A loop proline, with an arginine beside it and two more close by, marks this site on a DEAD/DEAH box helicase from Actinomycetes. The binder is an antibody Fv. Structures are computed rather than measured, as is every judgement of whether a change strengthens, weakens or preserves binding.

Target sequence: MVLAAADPANAYGAALPWPEPPEGAGHKPGRKAGSLVVLVDGDLTLYMERGGKTLLAWPTDPEDPSLRAAAEALANAARAGALGTVTVERTNGVSALTSPLGRALESAGFNATPRGLRLRA

Starting Fv: VH: QVQLQQSGPELVRPGVSVKISCKGSGYTFTEYDIHWVKQSHAKSLEWIGVFDPKEGDTNYNQKFKGRATMTVDKSSSTAYMELARLTSEDSAIYYCARVPPGLKGRKRDEYWGQGTSVTVSS VL: DIVLTQSPASLAVSLGQRATISCRASESIVRRGIEQLNWFQQKPGQPPKLLISAASTLQSGVPARFIGSGSGTDFSLNIHPVEEDDTAMYFCQQNLQYPLTFGGGTKLEIK

Predicted structure:
Amino acid sequence: MVLAAADPANAYGAALPWPEPPEGAGHKPGRKAGSLVVLVDGDLTLYMERGGKTLLAWPTDPEDPSLRAAAEALANAARAGALGTVTVERTNGVSALTSPLGRALESAGFNATPRGLRLRA
Amino acid sequence: QVQLQQSGPELVRPGVSVKISCKGSGYTFTEYDIHWVKQSHAKSLEWIGVFDPKEGDTNYNQKFKGRATMTVDKSSSTAYMELARLTSEDSAIYYCARVPPGLKGRKRDEYWGQGTSVTVSS
Amino acid sequence: DIVLTQSPASLAVSLGQRATISCRASESIVRRGIEQLNWFQQKPGQPPKLLISAASTLQSGVPARFIGSGSGTDFSLNIHPVEEDDTAMYFCQQNLQYPLTFGGGTKLEIK
């Protein structure tokens, strides 16, 4: 479920086009080193830039099961030590601390800090 | 035994800055957030910001961003808040508070300093 | 920003009676089933003191006659029976998100 954006198992940006970035996001996904994707049933659900600060999420409903599953997968990868400490500052171009999408991260175990939503290994 | 000791009253002219100190004792300084709150003449409370001494992270109320600067000195367990370009509207009591990290729902162990009176007069 | 509207602005209550203070949030302040609404008491010449967190969780050393309740956007602080020592300002505060915000305050006086 969690893959490097450049991983051959990730078809997005290779065999498949990237979906349009969520409205207001201010940046585009890419097969960049250090970037990650979270796929749910093969569908691109989350894209995280190198460093973990910015997150794109295609489901817009914070109660969407795919969004919850993807947030949990990201949290599990962080707890397992695969990502180090992750601090998500922005989601879809807005503050993670005040966005509905940030609530899915909190439900998965990210904690609010003055800087953003943080999960430590 | 937890104590936050703030610096004494300030009487200043408009246009200058003031720097208020808040010395923590009786606890591990880096394990708690420091909040700053303004209480104006109508008794209303306004949150200025938060400083996380462990990570160095801050969050400012937009009303104070660019005028308020929060810093800490870990070696002396002291937090500072500097407010620049003072006007008569800044005359208030300023509090520091030690608060559990982040935005916890069921919080305990919140302690407030005694307050620092700032008077801005022409 | 989340706006908290407190009412009444002042309240005079006879000893032994009930005081009720309302706080309404401009949007839901619930996270993971926890109402992130706090109540503070401020006696003259003192800093604010946390009485209640998470809408209803009493802080250590606070008398059980202080009862917080509510959910979503509508909250109340009840004091019953009211004692002379309860003369103070009372503030609600939300800590769901930054900036933290406070209600406008309620002055409680004992007749």

Numbering is sequential along each chain. Binder residues carry VH or VL, and the others belong to the target. At the start, VH Val50, VH Asp52, VH Asn59 and VL Tyr98 surround that proline, Pro114. VH Glu55 pairs with Arg120, and VH Asp57 with Arg115 and Arg118. VL Arg31 and VL Arg32 meet Glu106 on the neighbouring helix. The reference is the best design so far, initially this one.

Trial 1 logs VH p.Gly102Tyr, VL p.Arg31Leu and VL p.Leu96Tyr. Outcome: binder predicted tighter than the reference. In CDR-H3, VH Gly102 only grazes Ala112, whereas the tyrosine packs against Ala112 and Leu97. VL position 31 trades its Glu106 salt bridge for contact with Thr98, which VL Tyr96 also reaches, unlike the leucine before it. The pose shifts, and VH Asp57 gains a hydrogen bond to Thr113 while losing its Arg115 salt bridge. Covering the nonpolar surface of Leu97 and Thr98 plausibly outweighs the losses. All three replacements enter the reference.

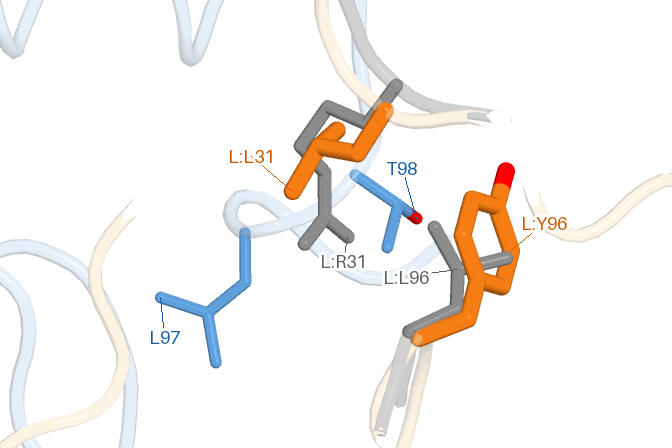
VL p.Arg31Leu and VL p.Leu96Tyr by target Leu97 and Thr98, with old side chains gray, new ones orange and target residues blue. Only one of the repeated predictions is pictured each time, with dashes for its possible hydrogen bonds; the text follows the consensus of the predictions, so the two can differ.

In trial 2, VH p.Tyr102Gly, VH p.Gly105Ala and VL p.Leu31Arg reduce predicted binding. The two reversions restore the Glu106 salt bridge but give up their packing against Leu97, Ala112 and Thr98, and the pose moves. VH position 105 makes no lasting contact either way. This suggests that the packing is worth more than the ion pair, so the reference stays.

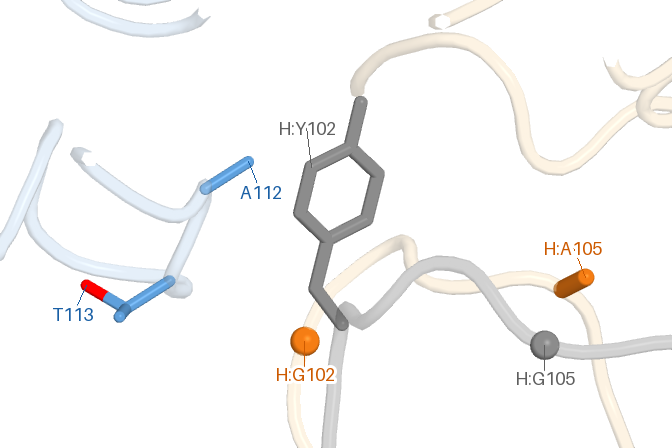
VH p.Tyr102Gly and VH p.Gly105Ala with target Ala112 and Thr113.

When introduced in trial 3, VH p.Thr58Asn and VH p.Leu103Phe severely impair modelled binding. In the reference, VH Thr58 only brushes Pro114 and Arg115, and VH Leu103 has no steady partner. The variant cannot be placed reliably, and those sparse contacts do not explain why.

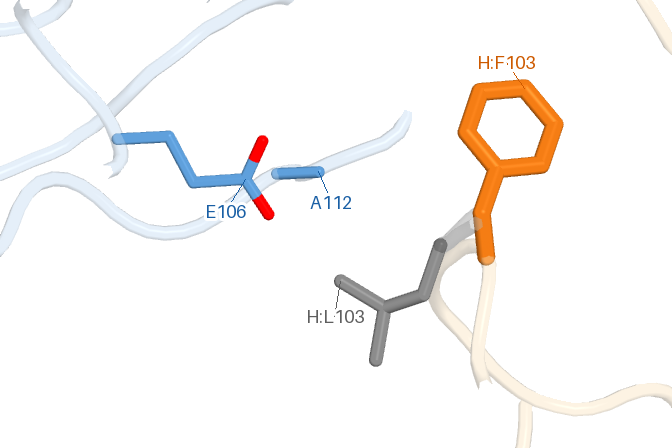
VH p.Leu103Phe overlaid near target Glu106 and Ala112.

A quick pass on VH p.Glu55Gln, VH p.Asn59Ile and VL p.Tyr96Arg, trial 4, predicts much weaker binding. No dependable pose emerges. Glutamine lacks the charge that pairs VH Glu55 with Arg118 and Arg120, and isoleucine cannot make the side-chain hydrogen bond from VH Asn59 to the Pro114 backbone. Arginine puts a charge where a ring lies against Thr98. Any of these could be responsible.

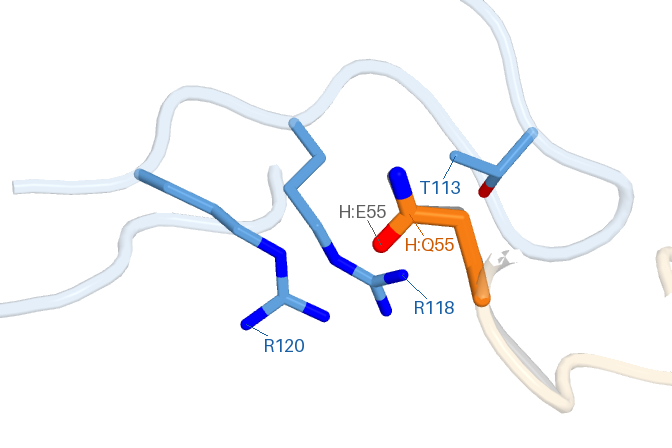
VH p.Glu55Gln overlaid near target Thr113, Arg118 and Arg120.

Introduced in trial 5, VH p.Asp52Ser, VH p.Tyr102Phe and VH p.Lys104Thr give a lower expected affinity. VH position 52 leaves Pro114, and VH position 104 loses the lysine's salt bridge to Glu106. As the pose shifts, the ring at VH position 102 moves from Leu97 and Ala112 to Asn111, Thr113, Arg118 and Arg120. VH Val50 and VH Asp57 also lose Pro114, so a looser grip on the proline may be the cost.

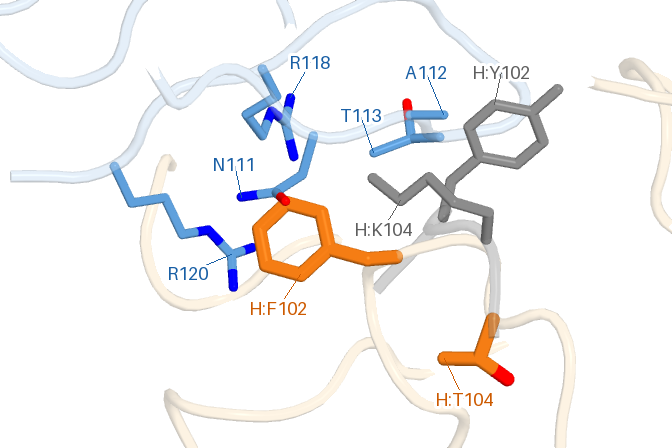
VH p.Tyr102Phe and VH p.Lys104Thr with target Asn111, Ala112, Thr113, Arg118 and Arg120.

Trial 6 logs VH p.Asp57Leu, VH p.Thr58Phe and VL p.Tyr98Pro. Outcome: binder predicted far looser than the reference. Leucine can reproduce neither the aspartate's hydrogen bond to Thr113 nor its salt bridge to Arg118. Proline removes the ring that touches Leu97 and Pro114, while phenylalanine adds bulk at the rim. With no trustworthy pose, these remain candidate explanations.

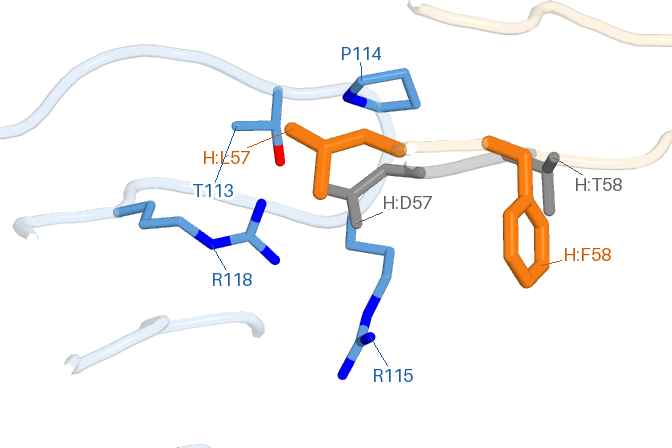
VH p.Asp57Leu and VH p.Thr58Phe overlaid near target Thr113, Pro114, Arg115 and Arg118.

In trial 7, VH p.Asp52Ile, VH p.Glu55Trp and VH p.Asp57His weaken computed binding. Three acids leave CDR-H2, and the Fv docks differently. VH Trp55 and VH His57 land on Thr98, the histidine also bonding to the Leu97 backbone, while VH Ile52 finds no stable contact. The acids probably help hold this loop against the target's arginines.

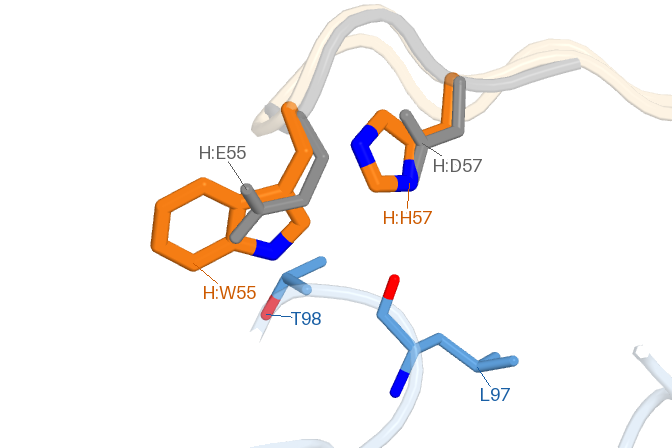
VH p.Asp57His and VH p.Glu55Trp with target Leu97 and Thr98.

When introduced in trial 8, VH p.Tyr102Ser and VL p.Tyr96Val sharply impair predicted binding. The serine hydrogen-bonds to the Ala112 backbone but no longer packs against Leu97, and the valine loses Thr98. The pose shifts, and VH Asp57 releases Thr113 and Pro114. One new hydrogen bond appears a poor substitute for two aromatic rings.

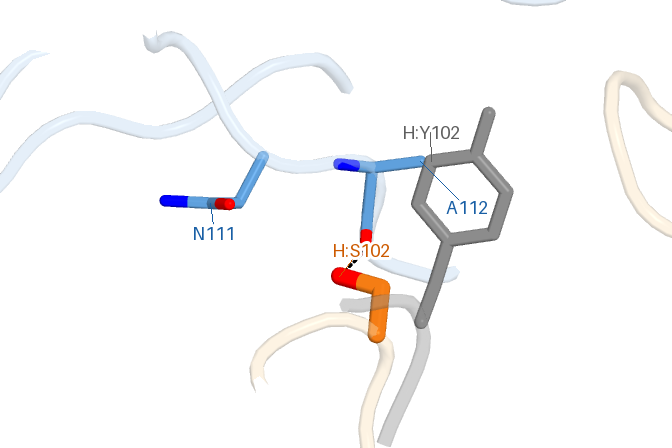
VH p.Tyr102Ser with target Asn111 and Ala112.

A quick pass on VH p.Asn59Tyr, VH p.Lys104Phe and VL p.Leu31Asp, trial 9, predicts that they hurt binding. The Fv adopts another pose. VH position 59 moves from Pro114 to Glu106 and Ala112, VH position 104 from Glu106 to Arg115, and VL position 31 from Thr98 to a salt bridge with Arg118. Each finds a partner, but apparently not enough to replace the original arrangement.

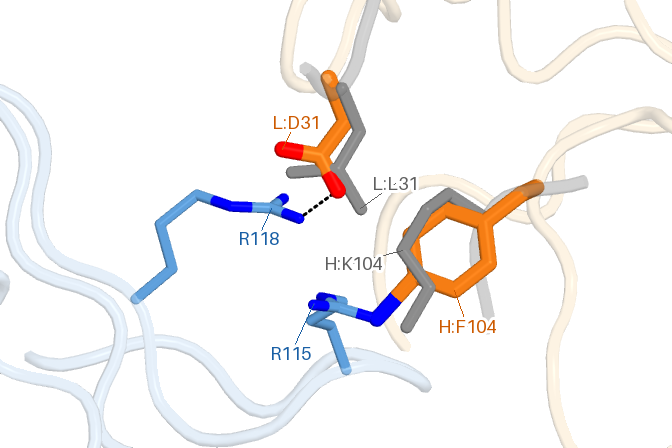
VL p.Leu31Asp and VH p.Lys104Phe with target Arg115 and Arg118.

Introduced in trial 10, VH p.Asp57Asn and VH p.Tyr102Glu give a badly compromised modelled affinity. The asparagine keeps only a faint touch on Arg115. The glutamate abandons Leu97 and Ala112 for Asn111 and Arg118. In the shifted pose VH Asp52 pairs with Arg118 and Arg120, but both it and VH Val50 leave Pro114. New salt bridges do not seem to repay the lost packing.

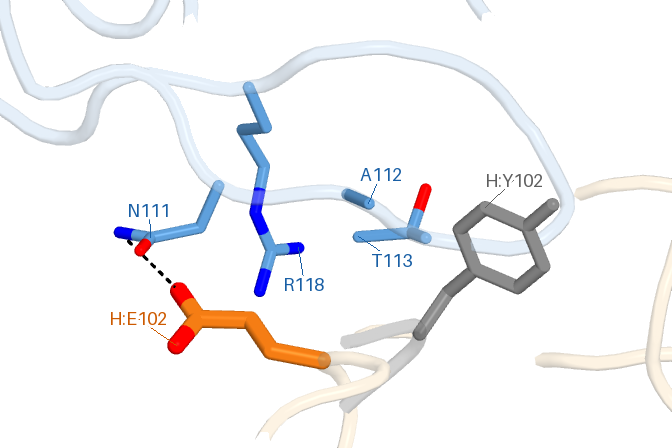
VH p.Tyr102Glu with target Asn111, Ala112, Thr113 and Arg118.

Trial 11 logs VL p.Arg32Pro, VL p.Tyr96Arg and VL p.Tyr98Trp. Outcome: binder predicted much looser than the reference. In the reference, VL Arg32 bonds to the backbone of target Gly102, lies against Arg103 and pairs with Glu106, a reach proline lacks. The tyrosines covering Leu97, Thr98 and Pro114 change too. The variant's placement is uncertain, and the losses cannot be separated.

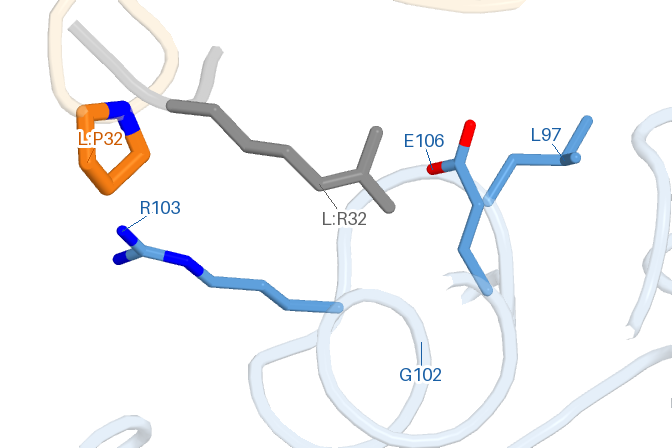
VL p.Arg32Pro overlaid near target Leu97, Gly102, Arg103 and Glu106.

In trial 12, VH p.Asp33Trp, VH p.Leu103Ser and VL p.Glu35Gln boost predicted binding. None of the old side chains holds a steady contact. The tryptophan in CDR-H1 now lies across Ala112, Thr113 and Pro114, a stretch of compact residues suited to a broad ring. The serine just grazes Glu106, and the glutamine stays clear. A few contacts lapse, including VL Tyr98 with Leu97. The tryptophan is the likeliest contributor, though it is not tested alone. This variant becomes the reference.

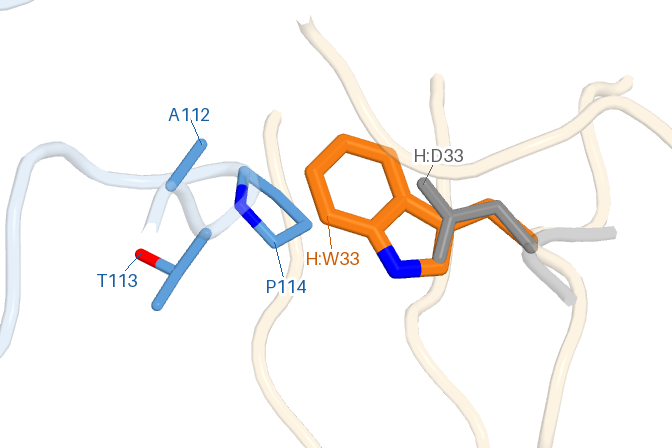
VH p.Asp33Trp with target Ala112, Thr113 and Pro114.

When introduced in trial 13, VH p.Lys104Ser and VL p.Leu100Phe improve computed binding. By now VH Lys104 has no steady contact, and neither position makes one afterwards. Elsewhere, VL Tyr98 regains Leu97, VL Arg32 eases away from the like charge of Arg103, and VH Asp57 stops packing against Arg115. Any benefit is presumably indirect. Both replacements are carried forward.

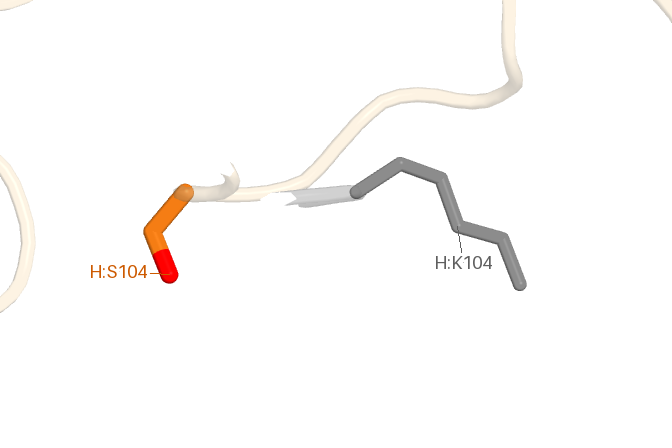
VH p.Lys104Ser, with no target residue near enough to draw.

A quick pass on VH p.Glu55Gln and VL p.Tyr96Asp, trial 14, predicts a steep loss of binding. The salt bridge to Arg120 becomes a neutral hydrogen bond, and the short aspartate scarcely reaches Thr98. VL Arg32 also loses a bond to the Ser99 backbone. Lost charge, lost packing or both may be responsible, and the reference stands.

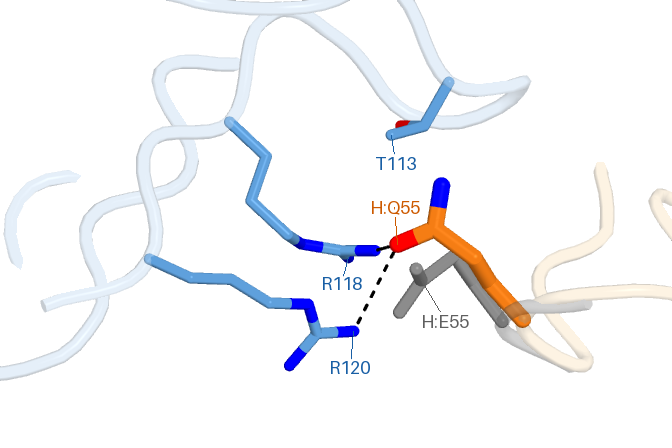
VH p.Glu55Gln with target Thr113, Arg118 and Arg120.

The best design is that of trial 13, carrying the replacements from trials 1, 12 and 13. It is predicted to bind far better than the start, with a confidently modelled interface.

Final Fv: VH: QVQLQQSGPELVRPGVSVKISCKGSGYTFTEYWIHWVKQSHAKSLEWIGVFDPKEGDTNYNQKFKGRATMTVDKSSSTAYMELARLTSEDSAIYYCARVPPYSSGRKRDEYWGQGTSVTVSS VL: DIVLTQSPASLAVSLGQRATISCRASESIVLRGIQQLNWFQQKPGQPPKLLISAASTLQSGVPARFIGSGSGTDFSLNIHPVEEDDTAMYFCQQNYQYPFTFGGGTKLEIK

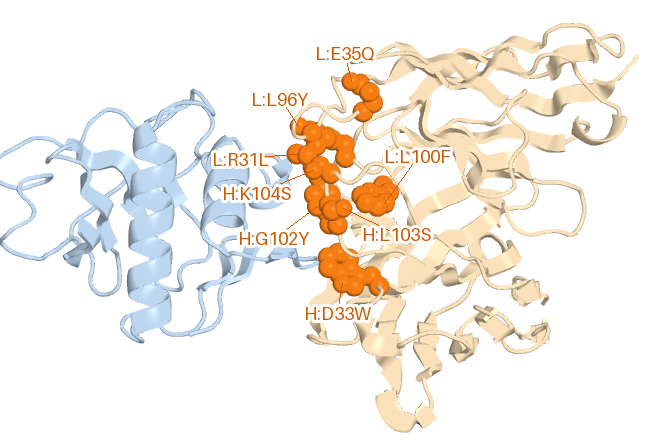
The whole final complex, with the target pale blue, the binder pale orange and side chains that differ from the start as orange spheres.

The predictions favor enclosing Pro114 with VH Trp33, VH Val50, VH Asp52, VH Asp57 and VL Tyr98, while VH Asn59 hydrogen-bonds to its backbone. Around Leu97 and Thr98 they favor aromatic and nonpolar side chains: VH Tyr102, VL Leu31, VL Tyr96 and VL Tyr98. Charges belong where they have partners, with acids at VH positions 55 and 57 for Arg120 and Arg118, and VL Arg32 for Glu106.

They disfavor removing those acids, putting small or charged residues at VH position 102 or VL position 96, and trading packing for extra salt bridges. Because every trial combines replacements, these preferences are inferences from groups of changes.